Designing a nanobody against TsaE

The target is the tRNA threonylcarbamoyladenosine biosynthesis protein TsaE from an Armatimonadota bacterium.

Target sequence: MSFSLSTHSAEETRRLGEALAQVLQPGDVIWLRGDLGAGKTTLAQGIASGLGVREPVLSPTFTLIREHRGRLPFFHADAYRLEGAEQAADLGLQEYFARGGVFAIEWGEHIADALPEERLEILLEGGADEHRRITIRAYGERYEQRVQQLEEAIATAGFRDNG

Starting nanobody, numbered sequentially along the chain: EVQLVESGGGLVQAGGSLRLSCVASGIIVEEEWMAWYRQPPGNERDWVATIWDDDTWYADSVKGRFTVSRDNAKNTLYLQMNSLEPEDTATYYCWDFDNAIWGQGTLVTVSS

A model of the two together, with the target as the first chain:
Amino acid sequence: MSFSLSTHSAEETRRLGEALAQVLQPGDVIWLRGDLGAGKTTLAQGIASGLGVREPVLSPTFTLIREHRGRLPFFHADAYRLEGAEQAADLGLQEYFARGGVFAIEWGEHIADALPEERLEILLEGGADEHRRITIRAYGERYEQRVQQLEEAIATAGFRDNG
Amino acid sequence: EVQLVESGGGLVQAGGSLRLSCVASGIIVEEEWMAWYRQPPGNERDWVATIWDDDTWYADSVKGRFTVSRDNAKNTLYLQMNSLEPEDTATYYCWDFDNAIWGQGTLVTVSS
Repeated sequence: MSFSLSTHSAEETRRLGEALAQVLQPGDVIWLRGDLGAGKTTLAQGIASGLGVREPVLSPTFTLIREHRGRLPFFHADAYRLEGAEQAADLGLQEYFARGGVFAIEWGEHIADALPEERLEILLEGGADEHRRITIRAYGERYEQRVQQLEEAIATAGFRDNG
Repeated sequence: EVQLVESGGGLVQAGGSLRLSCVASGIIVEEEWMAWYRQPPGNERDWVATIWDDDTWYADSVKGRFTVSRDNAKNTLYLQMNSLEPEDTATYYCWDFDNAIWGQGTLVTVSS
């Protein structure tokens, strides 16, 4: 199950993250996909804000995983420098998944084999300016419910519906 | 070994109040990052409220009606539920984030 929408600024992308956060549950895994500068960290900042995280959320590239505390734990990972599942195992990803927080992963393609098969994937594709096309895809039945809930939350939040 | 035991559920009329308790062992509730969740019949568990340190968070559906708190001397987490509505009917669970453990739950039924 999937749907797509457009955002027209970093602020709209952040607000999408805030809407997503309202439907997230303990143990949810989100793979943020897109090229450098596509808005993955901006979306992660929105998710963190929607979970009630108060400190700034910065790219975790050099620390690999950052933990943030809100209404539930928010783990923000950047796998850009990793080279496969062995290095992902060295980070102890399974222990993080067990802690019942929300795990948002940037550059997860570098460790795809280490990610749960059931997950949420969000692809951000850049346009000419700040325009982004964002595709949200559910893998697994529980995540299909997340996508349905997110569509309802987006309608409530007043996002523009662009084709 | 960490254990969480919820109690205080029951049948209450709409508009009424209940206080739920979660007695913990194997952890110190004062130091823990904890939450209340609820599972309406036939549905998934929904987040209700979280407490950590001096901070609290509430779901929009319960904000202003429910209050999460602790009694550190009794090592107990509480959920005070006021102005209950039939939609609050659910099994309520306490949750400890760092140990990733649930209690067994306590049933709240709100009648019209």

The structures and effects described here are a structural model's predictions, plausible but untested by experiment.

1. Problem: What do the mutations W52P and W57Y do to the nanobody's CDR2? Solution: The candidate ranks lower than the starting design. The binder's Trp52 originally lies against the target's Arg69, while Trp57 covers the target's Gly70 and Arg71 and hydrogen-bonds to its Gly52 backbone. With both broad rings replaced, the model cannot place the nanobody reliably. Lost surface or proline's backbone constraint could be responsible, and the starting sequence remains the working design.

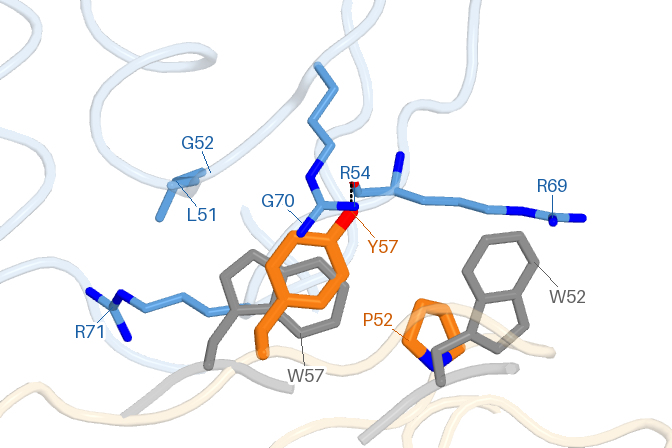
W57Y and W52P near target Gly52, Arg69, Gly70 and Arg71, with old side chains gray, new ones orange and target residues blue. Each close-up shows one of several predicted models, with close polar atoms joined by dashes; the text counts only contacts that most of the models share.

2. Problem: How does CDR2 respond to D55Q and W57H? Solution: This pair is disfavored by the calculation. Glutamine lacks the charge behind Asp55's salt bridge to the target's Arg54, and histidine offers a smaller ring than Trp57 to the target's Gly70 and Arg71. No dependable binding mode emerges, so the two effects cannot be separated.

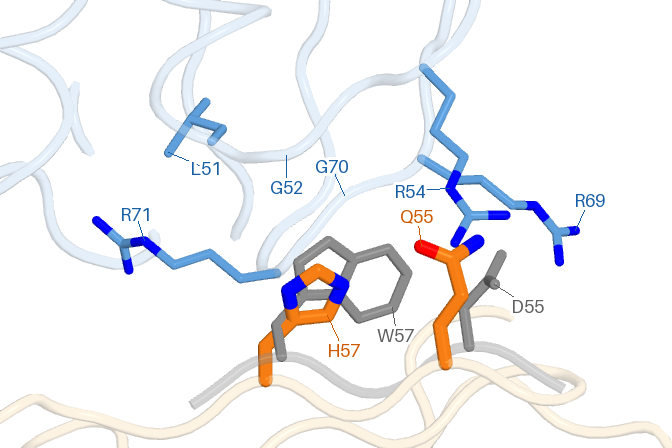
W57H and D55Q beside target Gly52, Arg54, Gly70 and Arg71.

3. Problem: What follows from W52Y in CDR2 and N99D in CDR3? Solution: The candidate outperforms the working design in silico and replaces it. Tyr52 rests on the target's Arg69, as tryptophan did. That arginine now also meets the binder's Trp57 and forms a salt bridge with its Asp53, although the binder's Trp33 loses hold of target Gly70. The smaller ring may let CDR2 gather around the arginine. Binder position 99 has no lasting contact before or after, but an indirect contribution remains possible.

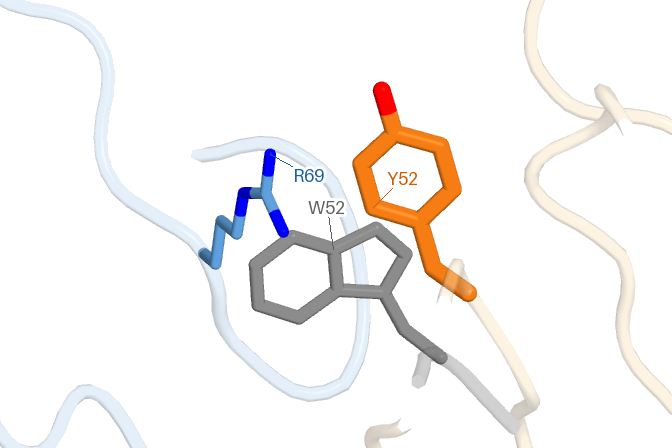
W52Y next to target Arg69.

4. Problem: Where does the design stand with W33S in CDR1 and T50Y in CDR2? Solution: It is far less likely to bind, by the model. Trp33 had spread across the target's Arg69, Leu72 and Pro73, and Thr50 had touched target Arg71 and hydrogen-bonded to its backbone. The candidate's placement is uncertain. Serine gives up a wide surface, while tyrosine may be too long for a spot so near the target's main chain.

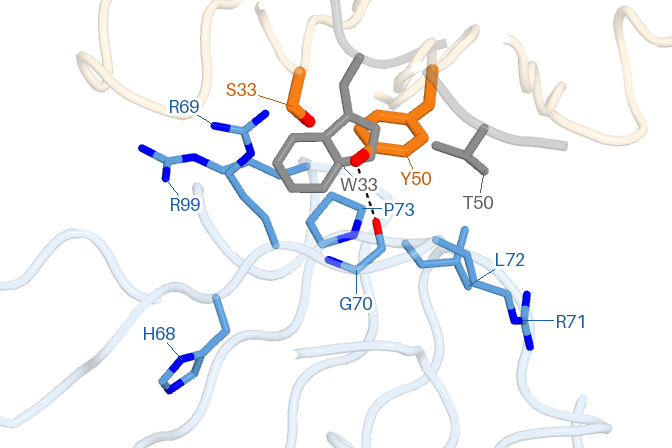
W33S and T50Y around target Arg69, Arg71, Leu72 and Pro73.

5. Problem: What is the effect of V29I and W33L, both in CDR1? Solution: The result is far inferior by the score, with no trustworthy arrangement of the complex. Val29 had no persistent contact with the target, which points suspicion at the exchange of Trp33 for leucine beside target Arg69, Leu72 and Pro73. Isoleucine could still alter the binder's loop, so that remains an inference.

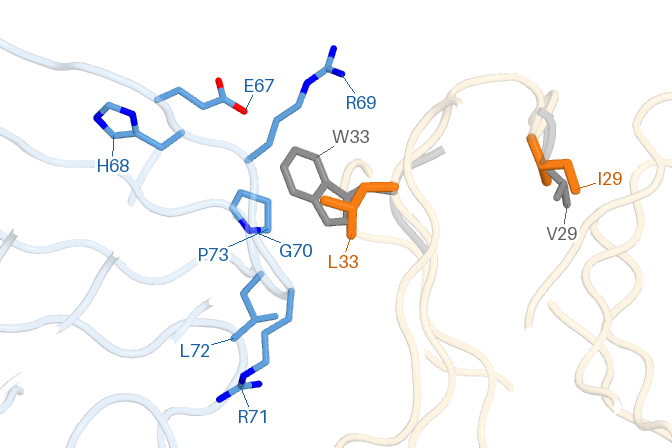
W33L and V29I, shown with target Arg69, Leu72 and Pro73.

6. Problem: How do T50N and D53Y fare in CDR2? Solution: They rank far lower, and the model finds no convincing way to dock the candidate. Asparagine can hydrogen-bond, but its reach differs from that of Thr50, which meets the target's Arg71 backbone. Tyrosine cannot reproduce Asp53's salt bridge to target Arg69. Either change could unsettle this polar patch.

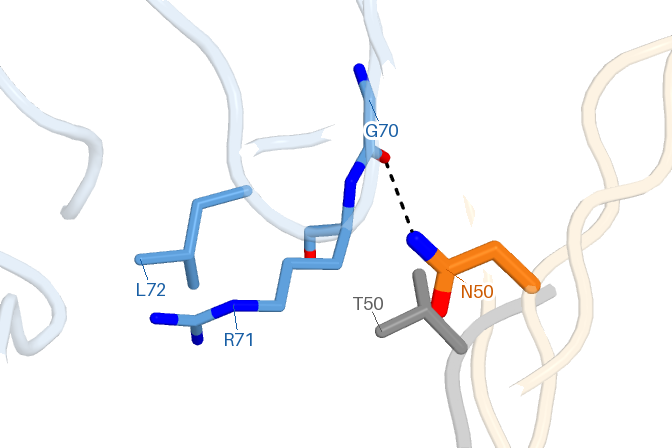
T50N beside target Gly70, Arg71 and Leu72.

7. Problem: What happens when CDR3 takes F97N and D98F? Solution: The candidate underperforms in silico. Phe97 had covered the target's Leu72 and Pro73, with a main-chain hydrogen bond to target Gly100. Asn97 instead touches that glycine and bonds to the target's Arg99 backbone. Phe98 only grazes Arg99, where aspartate made a salt bridge. The binder's Trp33 regains its bond to target Gly70, apparently too little to offset the lost nonpolar cover and charge pair.

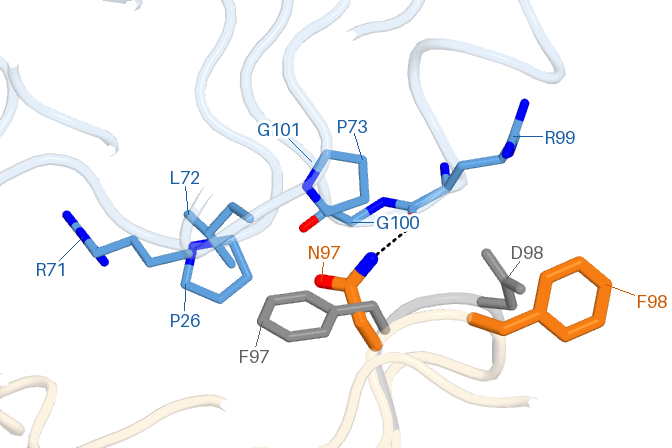
F97N and D98F among target Leu72, Pro73, Arg99 and Gly100.

8. Problem: What comes of W33D in CDR1 with D55G in CDR2? Solution: The calculation strongly favors this candidate, which becomes the working design. Asp33 merely brushes the target's Arg69, giving up tryptophan's broad contact, and Gly55 drops the salt bridge to target Arg54. The gains lie elsewhere: the binder's Tyr52 now hydrogen-bonds to the backbone of target Gly70 and Leu72, and framework Trp47 to that of target Arg71, though Trp57 leaves this arginine. Extra room and a more flexible CDR2 may allow a closer fit. Shrinking position 33 is no recipe in itself, since the serine and leucine candidates lost ground, and neither mutation can take the credit alone.

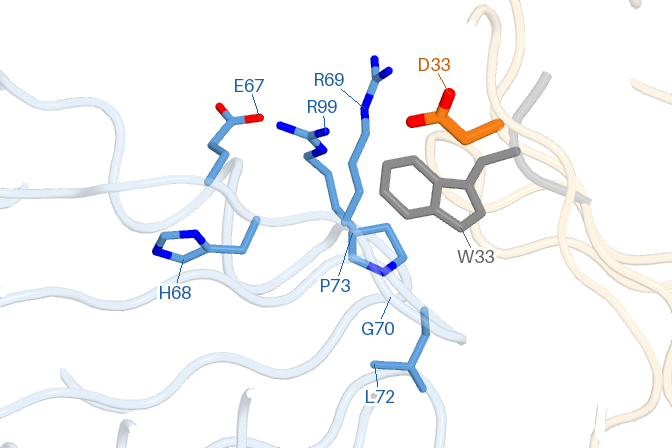
W33D near target Arg69, Gly70, Leu72 and Pro73.

9. Problem: How does the model judge Y52W in CDR2 plus F97S in CDR3? Solution: It considers binding much less likely and settles on no clear orientation. Tryptophan lacks the hydroxyl with which Tyr52 presumably reaches the target's Gly70 and Leu72 backbone. Serine is too small and polar to replace Phe97 over target Leu72 and Pro73. The candidate thus alters two supports on the same stretch of the target.

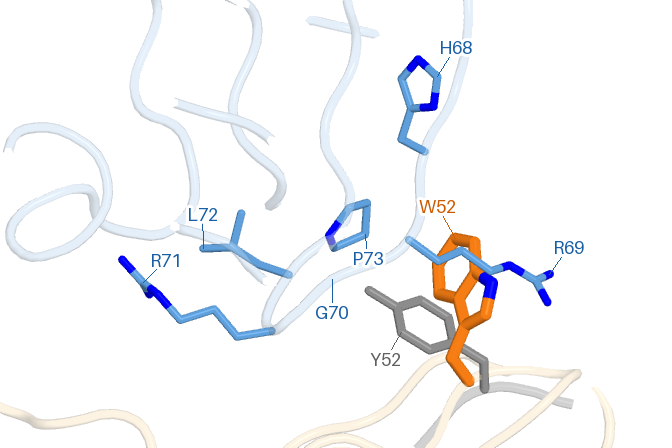
Y52W with target Arg69, Gly70 and Leu72, the variant overlaid on the earlier design's pose.

10. Problem: What do W57Q in CDR2 and D98W in CDR3 change? Solution: By the score, the candidate is markedly inferior. Gln57 keeps the hydrogen bond to the target's Gly52 backbone but loses tryptophan's contact with target Arg54, Arg69 and Gly70. Trp98 trades a salt bridge with target Arg99 for contact with Arg69 and Pro73. New links join binder Asp33, Glu44 and Arg45 to target Arg69, Arg146 and Gln25, respectively. However, binder Trp47 and Tyr52 lose their bonds to the target's Arg71 and Leu72 backbone, and Thr50 no longer rests on Arg71. The central fit seems to matter more than the added links.

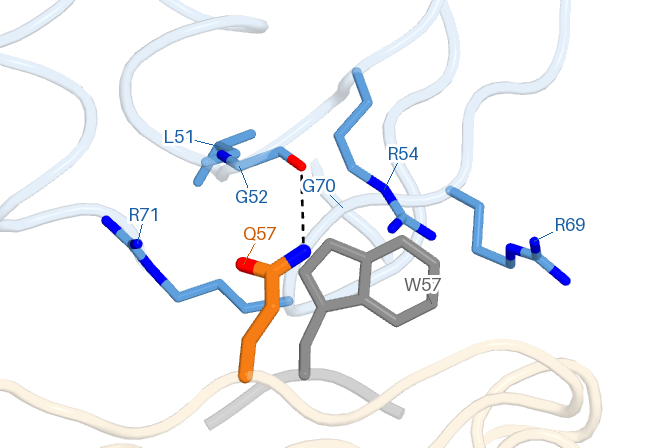
W57Q beside target Gly52, Arg54, Arg69 and Gly70.

11. Problem: What is the outcome of D33P in CDR1 and Y52F in CDR2? Solution: The pair ranks far below the working design and yields no reliable complex. Phenylalanine keeps Tyr52's ring but removes the hydroxyl suited to the target's Gly70 and Leu72 backbone. Asp33 had only a glancing contact with target Arg69, yet proline could distort CDR1, so the hydroxyl is not the only suspect.

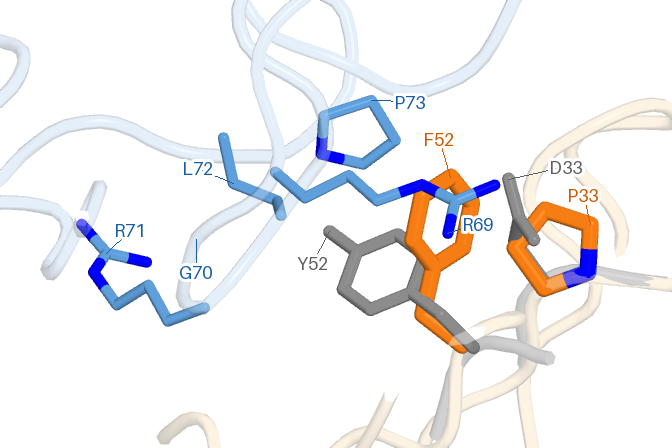
Y52F and D33P with target Arg69, Gly70 and Leu72, the variant superimposed on the earlier design's pose.

12. Problem: How does CDR3 do with W95F and D98R? Solution: The candidate is more likely to bind, by the model, and takes over as the working design. Phe95 keeps tryptophan's contact with the target's Pro26 and also reaches target Gly100, while framework Glu44 gains a hydrogen bond to the target's helical Gln149. The compact ring may sit better between these target loops. Arg98 gives up the salt bridge and hardly meets target Arg99, so its contacts do not explain the gain.

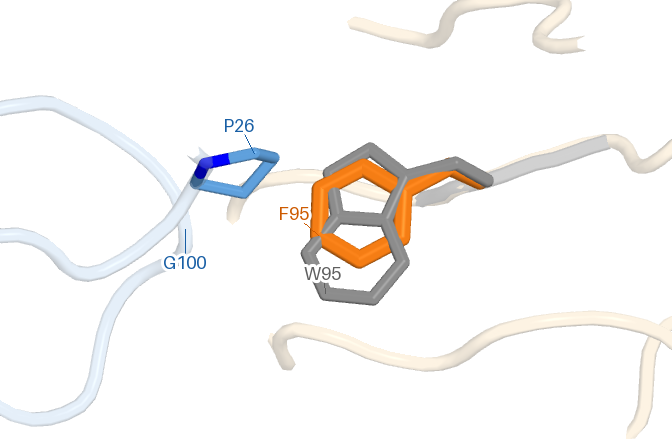
W95F with target Pro26 and Gly100.

13. Problem: What about F95W together with F97R in CDR3? Solution: The calculation heavily disfavors them, leaving the nanobody's position unresolved. Phe95 had touched the target's Pro26 and Gly100, but tryptophan worked at that position in earlier working designs. Arg97 is therefore the likelier cause, as it brings a charge to the nonpolar surface of target Leu72 and Pro73.

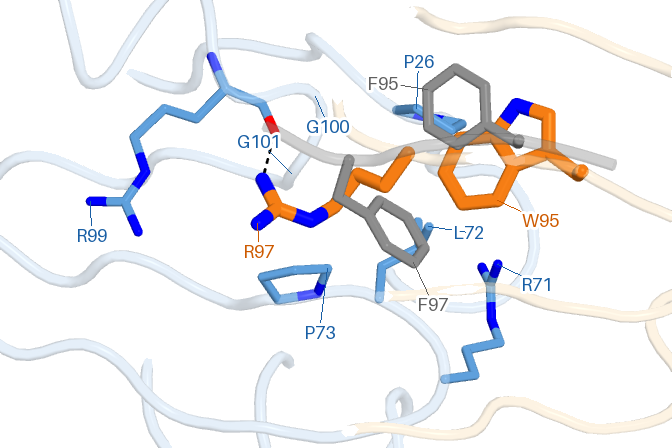
F97R and F95W near target Pro26, Leu72, Pro73 and Gly100.

14. Problem: Where do D54P in CDR2 and F97E in CDR3 lead? Solution: The candidate underperforms badly in silico, with no credible docking. In the working design, Asp54 forms a salt bridge with the target's Arg69. Proline removes that charge and restricts the loop, while glutamate is a poor chemical match for the target's Leu72 and Pro73, which Phe97 covered. Both may contribute.

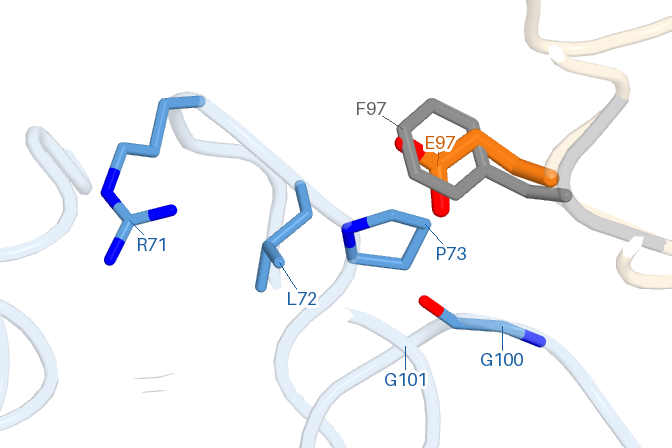
F97E with target Leu72, Pro73 and Gly100, the variant placed on the earlier design's pose.

15. Problem: How do D54T in CDR2 and F97L in CDR3 compare with the working design? Solution: They rank lower. Thr54 makes a hydrogen bond to the target's Arg69 in place of the salt bridge. Leu97 retains contact with target Pro73 and the main-chain bond to Gly100, but no longer lies against Leu72 or Gly100. Binder Tyr37 also loses target Pro26, and Tyr52 loses its bond to target Leu72. Leucine appears to fill this space less fully than a flat ring.

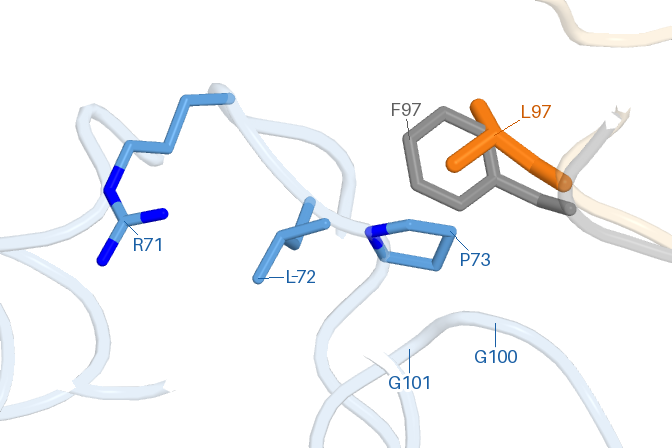
F97L beside target Leu72, Pro73 and Gly100.

16. Problem: What results from Y52F and D53N in CDR2? Solution: This candidate is far inferior by the score. Each change is chemically small, removing a hydroxyl or a charge, yet the nanobody shifts on the target. Phe52 leaves the target's Arg69 to Leu72 stretch for Ala98, on a helix, and Asn53 has no stable partner where aspartate paired with target Arg69. Binder Glu44 loses its bond to target Gln149, and Trp57 no longer rests on target Gly52. The removed polar groups probably help fix the orientation.

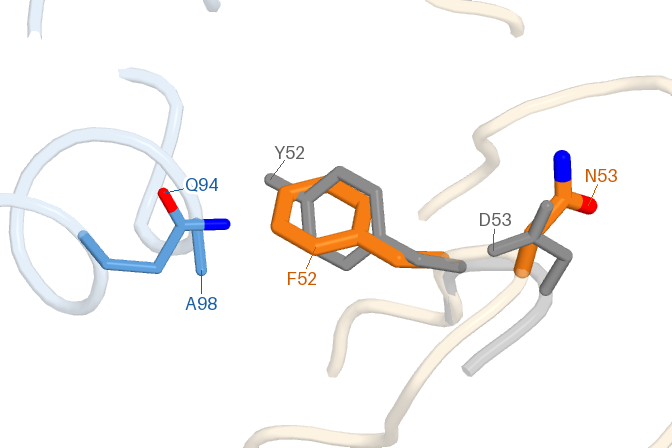
Y52F and D53N with target Gln94 and Ala98, the old binder overlaid on the new pose.

17. Problem: What does D54R in CDR2 do alongside F97L in CDR3? Solution: The model makes this candidate much less likely to bind. Leu97 again keeps target Pro73 and the bond to Gly100 while losing Leu72. Arg54 of the binder scarcely touches the target's Arg69, and binder Tyr52, Thr56 and Trp57 lose contacts with target Leu72, Arg54 and Gly52, respectively. Candidate 15 differs only in having threonine at position 54 and falls less far, so arginine is the poorer choice, plausibly through repulsion between like charges.

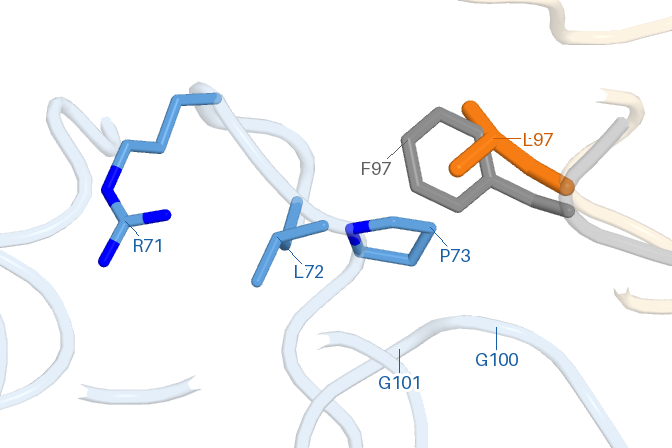
F97L near target Arg71, Leu72, Pro73 and Gly100.

18. Problem: How does the nanobody respond to D33L in CDR1 and F97P in CDR3? Solution: It ranks far lower, and its placement becomes uncertain. Leucine puts a nonpolar group where Asp33 skimmed the target's Arg69. Proline removes Phe97's ring from target Leu72 and Pro73, and lacks the backbone NH that may serve the bond to target Gly100. Their separate effects are unknown.

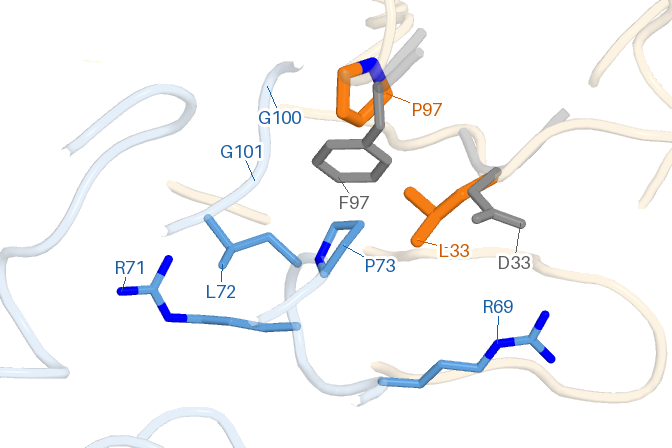
F97P and D33L with target Arg69, Leu72, Pro73 and Gly100, the variant superimposed on the earlier design's pose.

The best design is candidate 12, which carries W33D, W52Y, D55G, W95F, D98R and N99D. It ranks far higher than the start, and its interface is predicted with confidence.

Final sequence: EVQLVESGGGLVQAGGSLRLSCVASGIIVEEEDMAWYRQPPGNERDWVATIYDDGTWYADSVKGRFTVSRDNAKNTLYLQMNSLEPEDTATYYCFDFRDAIWGQGTLVTVSS

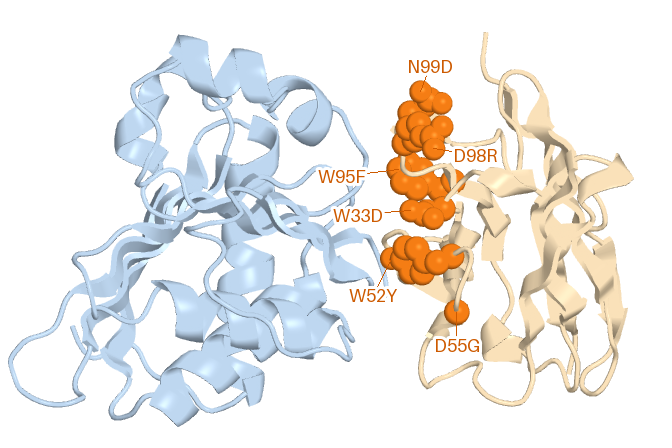
The whole final complex, with the target pale blue, the binder pale orange and side chains that differ from the start as orange spheres.

The predictions favor a binder that grips the target from Arg69 to Pro73. The target's loop backbone there suits hydrogen-bonding side chains: the binder's Trp47 and Thr50 at Arg71, and its Tyr52 at Gly70 and Leu72. The target's Arg69 suits negative charge, supplied by binder Asp53 and Asp54. Aromatic rings are favored around this center, with binder Trp57 over target Gly52, Arg54, Arg69 and Gly70, Phe97 over target Leu72, Pro73 and Gly100, and Phe95 and Tyr37 against target Pro26. Aspartate at binder position 33 and glycine at 55 are favored together, despite making little contact.

The predictions argue against a positive charge at binder position 54, losing the hydroxyl at 52 or the acid at 53, shrinking the ring at 57, and replacing Phe97, especially with a charged residue, serine or proline. Salt bridges to the target's Arg54 and Arg99 appear dispensable. Since every candidate changes a pair of residues, most of these single-position preferences remain inferences.